The binder covers a patch of strands and loops on a MliC family protein from Morganellaceae, and reaches one residue of a helix. Acidic side chains dot this surface, alongside a stretch of small hydrophobic residues on the strands.

Target sequence: MKVAFPDAKTAVMVYSDEIIVLKEAVAASGARYVGENFQLWSNGKNELNLASISEDDAVKGKVAEDKGRTCKLVK

Starting antibody Fv: VH: EVQLQQSGAELVRPGALVKLSCKASGFDFTIYEMHWVKQRPEQGLELIGWILPYNGLTIYDPKFQDKASITADTSSNTAYLQLSSLTSEDTAVYYCARRLTGQLKYWGQGTTLTVSS VL: DIKMTQSPSSMSASLGESVTITCKASRDIDDYLSWYQQKPWKSPKTLIYYAKKLQDGVPSRFSGSGSGQDYSLTISSLESDDTATYYCLQFGSRPRTFGSGTKLELK

Co-folded model of the target and the binder:
């Protein structure tokens, strides 16, 4: 999986042959991005959390119920 | 609610050019891939190609690369399929569909194109 | 290009029976496959995505299975409403391709 941040409000994730565009979403801390059925959350410590989110929760601005997986950024 | 509203039926002559439209509402048009799918009478589904409006990336099945042109207008939330040099082989129903994570979840109602010789 | 071999092309079955439709890819597609139902004069509708995940609102008598190159859609306890044409679609490689379709009719 590859992730890029073209600007402060947008993340782009490549997942197989699918390009997932995620937009900045409300967060108490860190940077949260939501797009399609994905939530991406950065804590600023070279780590990203990837979780699944339902369409309904994404539209309503809810945090994903799925705890997801944490990945480390590789330079 | 997600809606994809396609333009009306077209009856055209061979050799002509046609531009079909798919107007989207109820979602952020810029972040979702929009697909075009062809279905000839009594035949199966064929994927023509798709566009990601966010950056304009457009991918075609090689079978359609010289036939089809896919564009998107983010100011009107509309995707377009242009078909050139029309022949009877282009007579079909054309669907637009929005991808959602591993699937084409939302479909337009289809546009019937008839190319009469 | 990935070839998708869908079989059978058509079938007849009785109410309450179980049927299985298959799609075979010419290369490993790593579960990037979805199943669609299409009724006459209607747009297709997603049943299954990522090979096995049931779309919201789709009855649990529809199920997907398989991996690698070989995938199946199973419809258990057939109902009259299941009369339709079924397609697979692979997202594993460009160009993304549909199977040829399976027309299901109830006796």
């Amino acid at each position: 999986m590859k992730v890029a941040f073209p600007d402060a409000k947008t993340a782009v994730m490549v997942y197989s042959d699918e390009i997932i565009v995620l937009k900045e979403a409300v967060a108490a801390s860190g940077a949260r991005y939501v797009g399609e059925n994905f939530q991406l959350w950065s804590n600023g410590k070279n780590e990203l959390n990837l979780a699944s989110i339902s369409e309904d929760d994404a539209v309503k601005g809810k945090v994903a119920e799925d705890k997801g997986r944490t990945c480390k950024l590789v330079k | 609610e997600v809606q994809l509203q396609q333009s009306g039926a077209e009856l055209v002559r061979p050799g002509a050019l046609v531009k079909l439209s798919c107007k989207a509402s109820g979602f952020d048009f810029t972040i979702y891939e929009m697909h075009w799918v062809k279905q000839r009478p009594e035949q199966g589904l064929e994927l023509i190609g798709w566009i990601l409006p966010y950056n304009g990336l457009t991918i075609y099945d090689p079978k359609f690369q010289d036939k089809a042109s896919i564009t998107a207008d983010t100011s009107s939330n509309t995707a377009y399929l242009q078909l050139s040099s029309l022949t009877s082989e282009d007579t079909a129903v054309y669907y637009c569909a929005r991808r959602l994570t591993g699937q084409l979840k939302y479909w337009g109602q289809g546009t019937t194109l008839t190319v009469s010789s | 290009d990935i070839k998708m071999t869908q079989s059978p092309s058509s079938m007849s079955a009785s109410l309450g029976e179980s049927v299985t439709i298959t799609c075979k890819a010419s290369r490993d597609i790593d579960d990037y496959l979805s199943w669609y139902q299409q009724k006459p004069w209607k747009s297709p509708k997603t049943l299954i995505y990522y090979a096995k995940k049931l779309q919201d609102g789709v009855p649990s008598r529809f199920s997907g299975s398989g991996s690698g190159q070989d995938y199946s859609l199973t419809i258990s306890s057939l109902e009259s409403d299941d009369t339709a044409t079924y397609y697979c679609l692979q997202f594993g490689s460009r160009p993304r391709t549909f199977g040829s379709g399976t027309k299901l009719e109830l006796k």

All structures and outcomes here are computed rather than measured, with each shift in binding reflecting how a predictive model rates that variant's interface. Numbering runs sequentially along each chain and follows no antibody scheme. Binder residues are marked heavy or light, and all others belong to the target.

In the starting design, which is the first lead, heavy CDR3 meets Glu18, Ile19, Glu36 to Phe38, and Glu55. Heavy CDR2 lies over Thr10, Val12, Ile19 and Val21, while the light chain covers Tyr15 to Glu18.

## Trial 1: Heavy 28, 100 and 105

With heavy D28V + L100R + K105F, predicted affinity decreases sharply. In the current lead, heavy Asp28 grazes Lys23, heavy Leu100 rests against Glu36 and Asn37, and heavy Lys105 forms a salt bridge with Glu55. Phenylalanine cannot keep that bridge, but the variant is not reliably placed on the target, and the three effects cannot be separated.

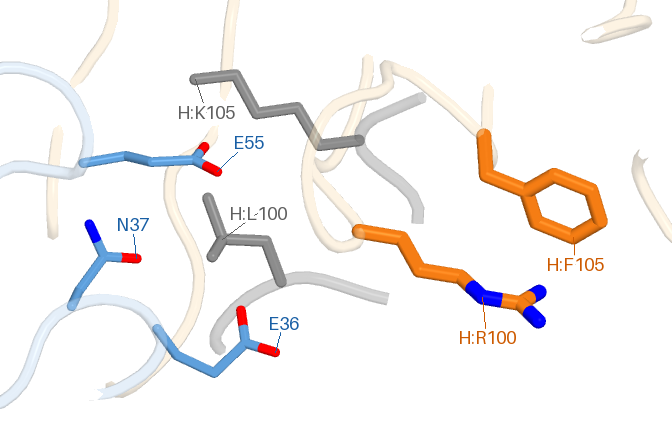
Heavy L100R + K105F beside Glu36, Asn37 and Glu55, with old side chains gray, new ones orange and target residues blue. Here and below, any dashes link polar atoms that lie close in one sampled model; the text counts only contacts that most of the models share.

## Trial 2: Heavy 33

Heavy E33F is expected to be a much weaker binder. Heavy Glu33 only skims Asp17, Glu18 and Ile19, yet its replacement leaves no dependable model of the complex. A bulky, nonpolar ring may be a poor fit beside this polar loop.

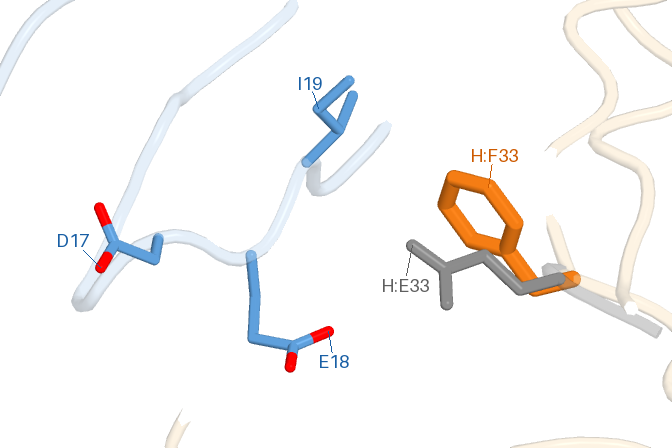
Heavy E33F with Asp17, Glu18 and Ile19.

## Trial 3: Light 32

Light Y32H increases predicted affinity and becomes the current lead. Light Tyr32 lies against Tyr15 and Ser16, whereas the smaller histidine just brushes Ser16. Hydrogen bonds to Glu18 from heavy Gly102 and light Tyr50 also disappear, so the contacts do not explain the gain.

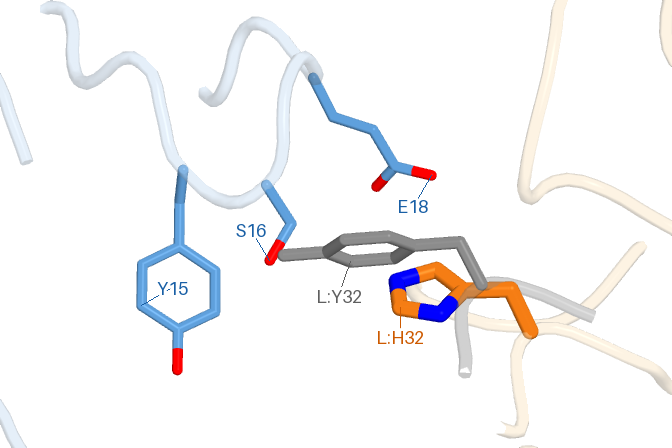
Light Y32H near Tyr15, Ser16 and Glu18.

## Trial 4: Heavy 99

Heavy R99L brings a large decrease in predicted affinity. Heavy Arg99 forms salt bridges with both Glu18 and Glu36 and hydrogen-bonds to the Ile19 backbone. Leucine, whose side chain has neither charge nor hydrogen-bond donors, keeps only a glancing contact with Glu18. The likely cost is that two neighbouring carboxylates lose their shared positive partner.

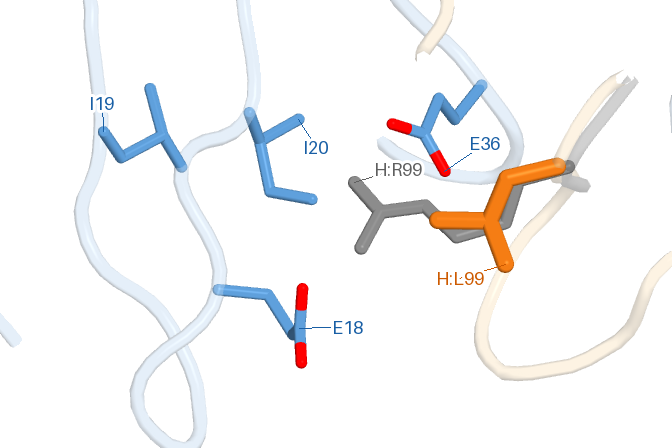
Heavy R99L among Glu18, Ile19, Ile20 and Glu36.

## Trial 5: Heavy 54 and 105, light 96

Combining heavy Y54W + heavy K105Q + light R96G is expected to give a far weaker binder. The tryptophan keeps the tyrosine's contacts with Thr10, Val12 and Val21 and adds Pro6. Heavy Gln105, however, gives up the salt bridge to Glu55, and light Gly96 loses the arginine's marginal contact with Glu18. Removing two positive charges opposite an acidic surface is a plausible cause, though no change is isolated.

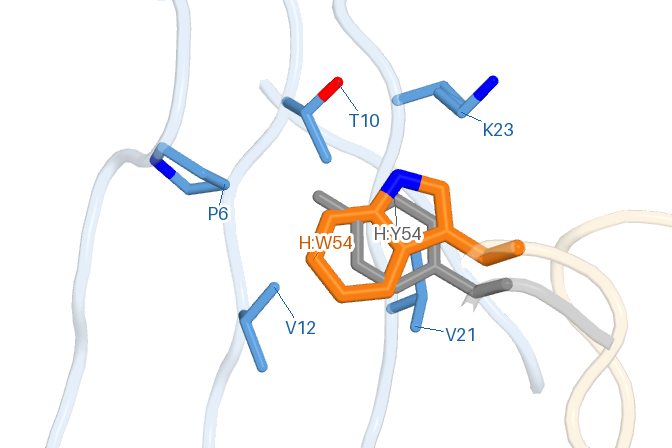
Heavy Y54W with Pro6, Thr10, Val12, Val21 and Lys23.

## Trial 6: Heavy 98, light 91 and 96

Predicted affinity decreases steeply for heavy R98E + light F91R + light R96N. In the current lead, heavy Arg98 pairs with Glu55, while light Phe91 and light Arg96 lie at the fringe of Glu18. Reversing the charge opposite Glu55 could turn attraction into repulsion, but the variant's placement is too uncertain to confirm this.

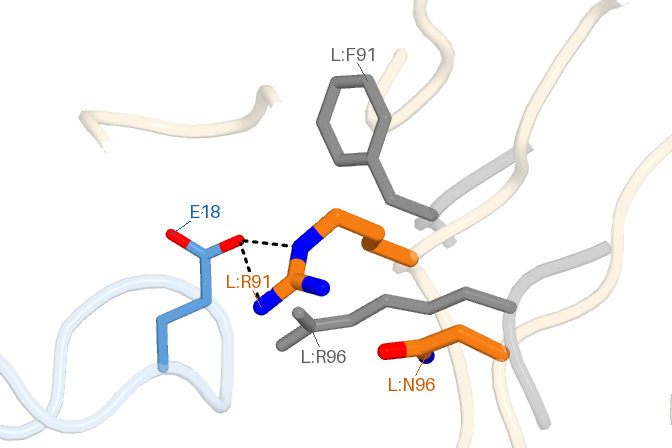
Light F91R + R96N next to Glu18.

## Trial 7: Heavy 31, 99 and 101

The heavy I31W + R99H + T101K variant is expected to be a much weaker binder. Beforehand, heavy Ile31 sits against Val21 and Lys23, and heavy Thr101 hydrogen-bonds to Glu36 and touches Phe38. Histidine, shorter and mostly neutral, probably cannot sustain the salt bridges of heavy Arg99. No trustworthy binding geometry emerges, and any of the changes may contribute.

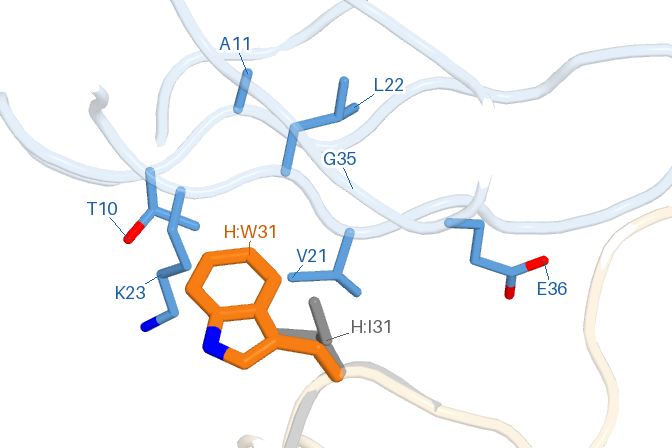
Heavy I31W laid onto the earlier design's pose, near Thr10, Val21, Lys23 and Glu36.

## Trial 8: Heavy 54 and 101, light 91

Heavy Y54F + heavy T101S + light F91I is expected to be a stronger binder, and all three changes join light Y32H in the current lead. Heavy Phe54 still covers Thr10, Val12 and Val21, suggesting that the tyrosine hydroxyl is dispensable. Heavy Ser101 keeps the threonine's contacts with Glu36 and Phe38, and also settles against Asn37, hydrogen-bonding to its backbone. Light Ile91 presses on Glu18, which the phenylalanine hardly reaches.

Elsewhere, heavy Glu33 gains a hydrogen bond to the Ile19 backbone, and the heavy Gly102 backbone regains one to Glu18. Smaller side chains may let the loops seat more closely, but the credit belongs to the set.

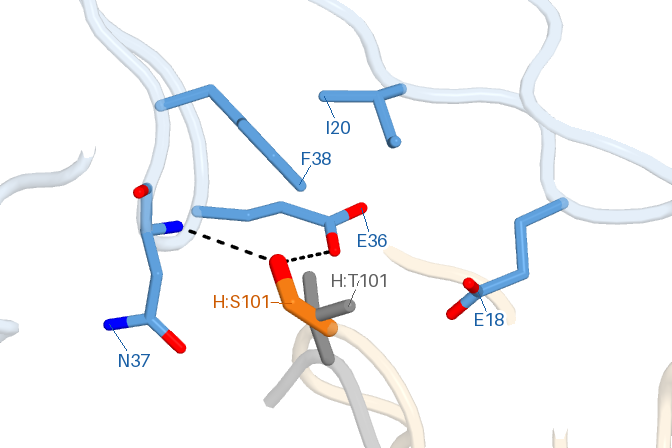
Heavy T101S with Glu18, Ile20, Glu36, Asn37 and Phe38.

## Trial 9: Heavy 32 and 101, light 92

A large decrease in predicted affinity follows heavy Y32G + heavy S101G + light G92T. Heavy Gly32 loses most of the tyrosine's contact with Glu36, and heavy Gly101 retains only its backbone hydrogen bond to that residue. Light Thr92 preserves the backbone bond to Ser16. Stripping two side chains from around Glu36 is the likelier cause, and the salt bridge from heavy Arg98 to Glu55 is lost as well.

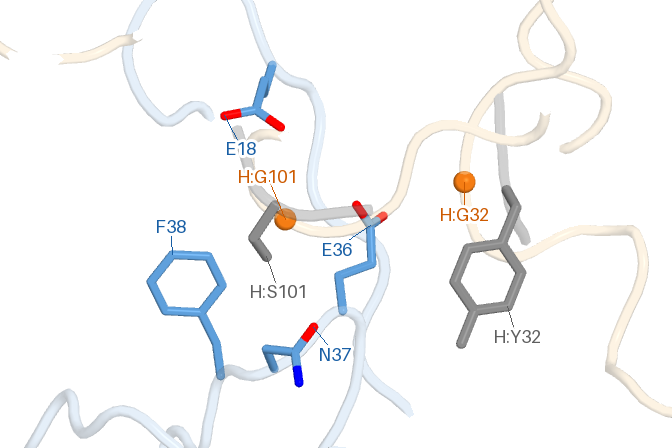
Heavy S101G + Y32G near Glu18, Glu36, Asn37 and Phe38.

## Trial 10: Light 92

Light G92R is expected to be a weaker binder. The glycine's backbone hydrogen bond to Ser16 gives way to faint contacts with Ser16 and Asp17, and light His32 loses contacts it has by now made with Tyr15 and Glu18. The arginine forms no salt bridge, so it seems to disturb the local fit without compensation.

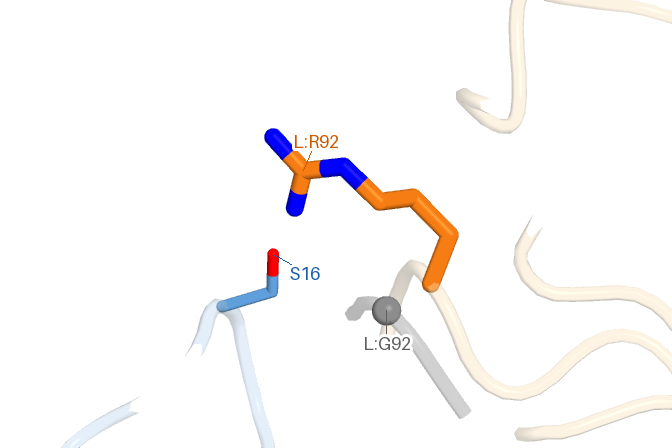
Light G92R beside Ser16.

## Trial 11: Heavy 99

For heavy R99S, predicted affinity decreases greatly. Serine is uncharged and too short to span Glu18 and Glu36 as arginine does, and the complex cannot be modelled with confidence. Together with the leucine result, this suggests that the site needs both reach and positive charge.

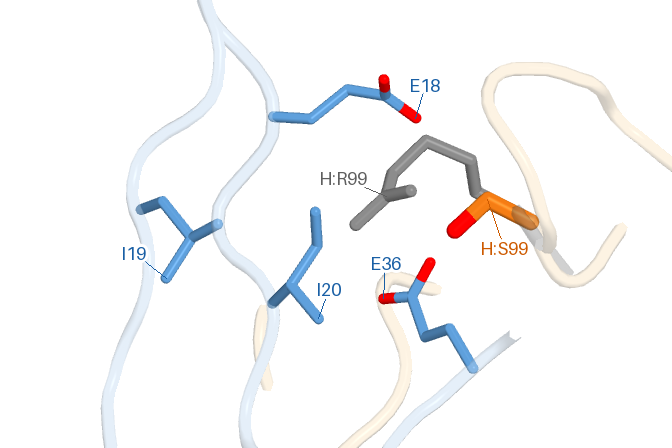
Heavy R99S laid onto the earlier design's pose, with Glu18, Ile19, Ile20 and Glu36.

## Trial 12: Heavy 98

Heavy R98A decreases predicted affinity. The salt bridge to Glu55 disappears, alanine finds no lasting contact, and the hydrogen bonds of heavy Ser101 rearrange. The penalty is smaller than at heavy position 99, perhaps because heavy Lys105 still offers Glu55 a positive partner.

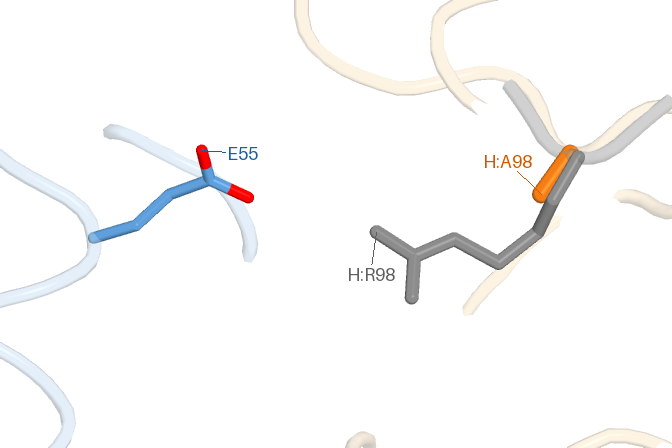
Heavy R98A opposite Glu55.

## Trial 13: Heavy 54 and 57, light 96

Heavy F54I + heavy L57Y + light R96Q is expected to be a far weaker binder. Heavy Ile54 loses the ring's hold on Thr10, Val12 and Val21. Light Arg96, which in the current lead grips Asp17 through a salt bridge and a bond to its backbone, becomes a glutamine that scarcely reaches it. Heavy Tyr57 meets Ile19 more fully than leucine does, apparently without offsetting these losses.

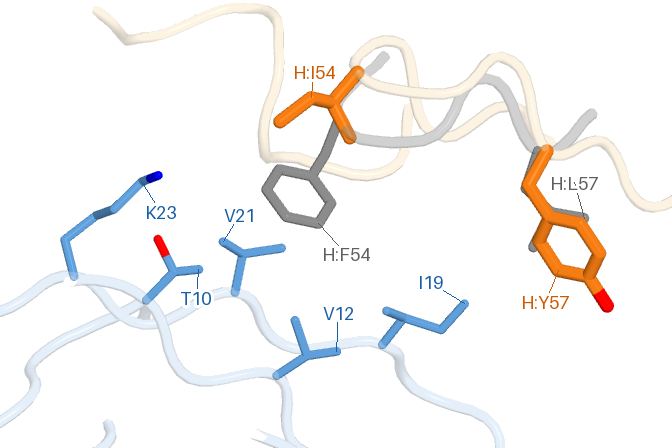
Heavy F54I + L57Y with Thr10, Val12, Ile19, Val21 and Lys23.

## Trial 14: Heavy 33 and 101, light 32

With heavy E33S + heavy S101T + light H32F, predicted affinity decreases sharply. Heavy Ser33 loses the bond to the Ile19 backbone, and heavy Thr101 lets go of Asn37. Light Phe32 cannot reproduce the histidine's hydrogen bonds to Glu18 and the Tyr15 backbone. Each change removes a polar contact, so this trial alone cannot apportion the loss.

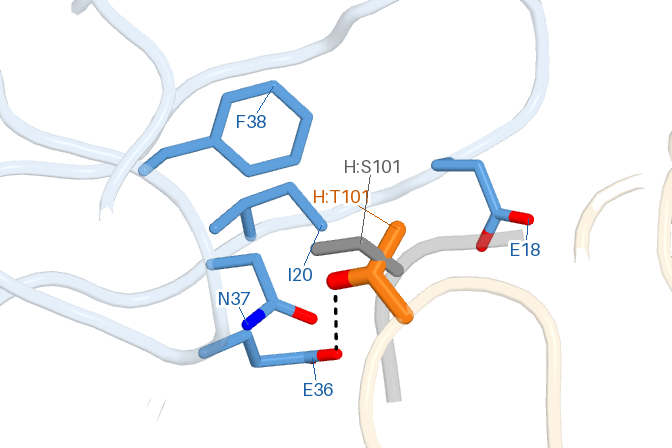
Heavy S101T among Glu18, Ile20, Glu36, Asn37 and Phe38.

## Trial 15: Heavy 33, 100 and 101

Heavy E33S + L100N + S101T is expected to yield a much weaker binder. Heavy Asn100 trades the leucine's packing against Glu36, Asn37 and Glu55 for hydrogen bonds to the latter two. Heavy Ser33 and heavy Thr101 lose the bonds to the Ile19 and Asn37 backbones, respectively. Because those changes accompany it, the asparagine's own effect remains unknown.

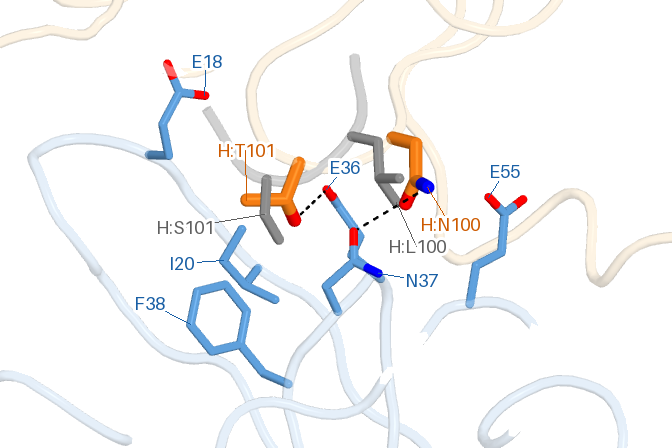
Heavy S101T + L100N near Glu36, Asn37, Phe38 and Glu55.

## Trial 16: Light 32

Light H32Q leaves predicted affinity essentially unchanged, and the current lead keeps histidine. Glutamine stays against Ser16 but lacks the contacts with Tyr15 and Glu18. Those contacts therefore seem to add little, consistent with histidine's earlier gain arriving without them.

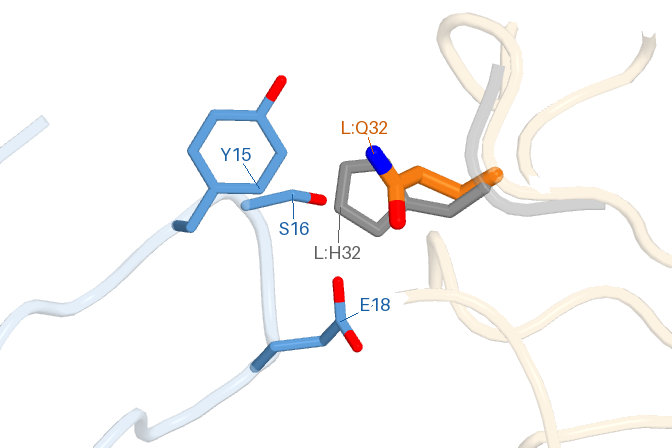
Light H32Q with Tyr15, Ser16 and Glu18.

## Trial 17: Heavy 33

Heavy E33S by itself greatly decreases predicted affinity. The hydrogen bond to the Ile19 backbone is lost, as are contacts from heavy Ser101 to Phe38, heavy Gly102 to Glu18 and light His32 to Tyr15. This change could account for much of the loss in trials 14 and 15. Since phenylalanine is also costly in a design lacking the Ile19 bond, the glutamate may additionally help organise the surrounding loops.

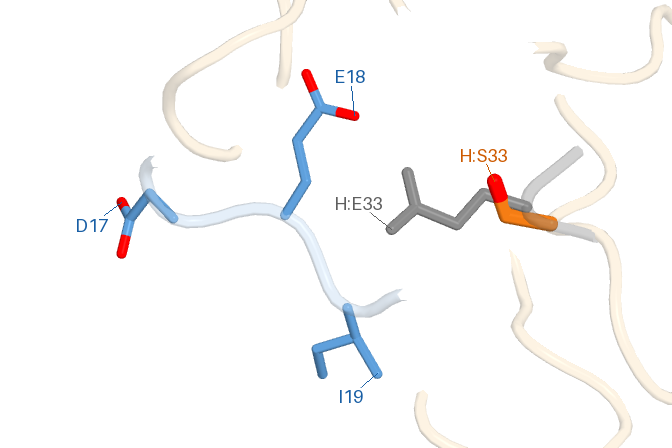
Heavy E33S beside Asp17, Glu18 and Ile19.

## What the predictions favor

The best design comes from trial 8 and carries heavy Y54F + heavy T101S + light Y32H + light F91I. Its interface is confidently modelled, and it is expected to be a much stronger binder than the starting design.

Final sequence: VH: EVQLQQSGAELVRPGALVKLSCKASGFDFTIYEMHWVKQRPEQGLELIGWILPFNGLTIYDPKFQDKASITADTSSNTAYLQLSSLTSEDTAVYYCARRLSGQLKYWGQGTTLTVSS VL: DIKMTQSPSSMSASLGESVTITCKASRDIDDHLSWYQQKPWKSPKTLIYYAKKLQDGVPSRFSGSGSGQDYSLTISSLESDDTATYYCLQIGSRPRTFGSGTKLELK

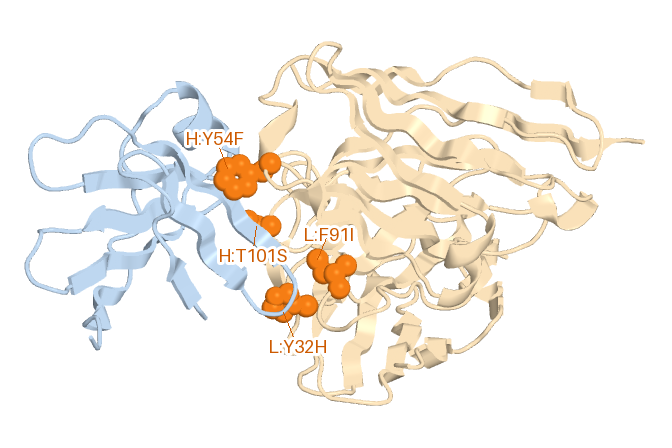
The final complex, with the target pale blue, the binder pale orange and side chains that differ from the start as orange spheres.

The predictions favor positive charges placed where they can pair with the target's carboxylates. The clearest case is heavy Arg99, between Glu18 and Glu36, followed by heavy Arg98 at Glu55. Heavy Lys105 at Glu55 and light Arg96 at Asp17 fit the pattern, although they are changed only in combinations. Despite the acidic surface, heavy position 33 strongly prefers glutamate to either serine or phenylalanine.

Around these charges, combined changes point to an aromatic ring at heavy 54 over Thr10, Val12 and Val21, a small hydroxyl side chain at heavy 101 beside Glu36 and Asn37, and isoleucine at light 91 against Glu18. Light 32 does about equally well with histidine or glutamine, both polar and smaller than tyrosine.

The predictions argue against removing the paired arginines, replacing heavy Glu33 and, less certainly, cutting the side chains around Glu36 back to glycine. They also disfavor arginine in place of light Gly92, which suggests that added positive charge is of little use on this surface unless it reaches a partner.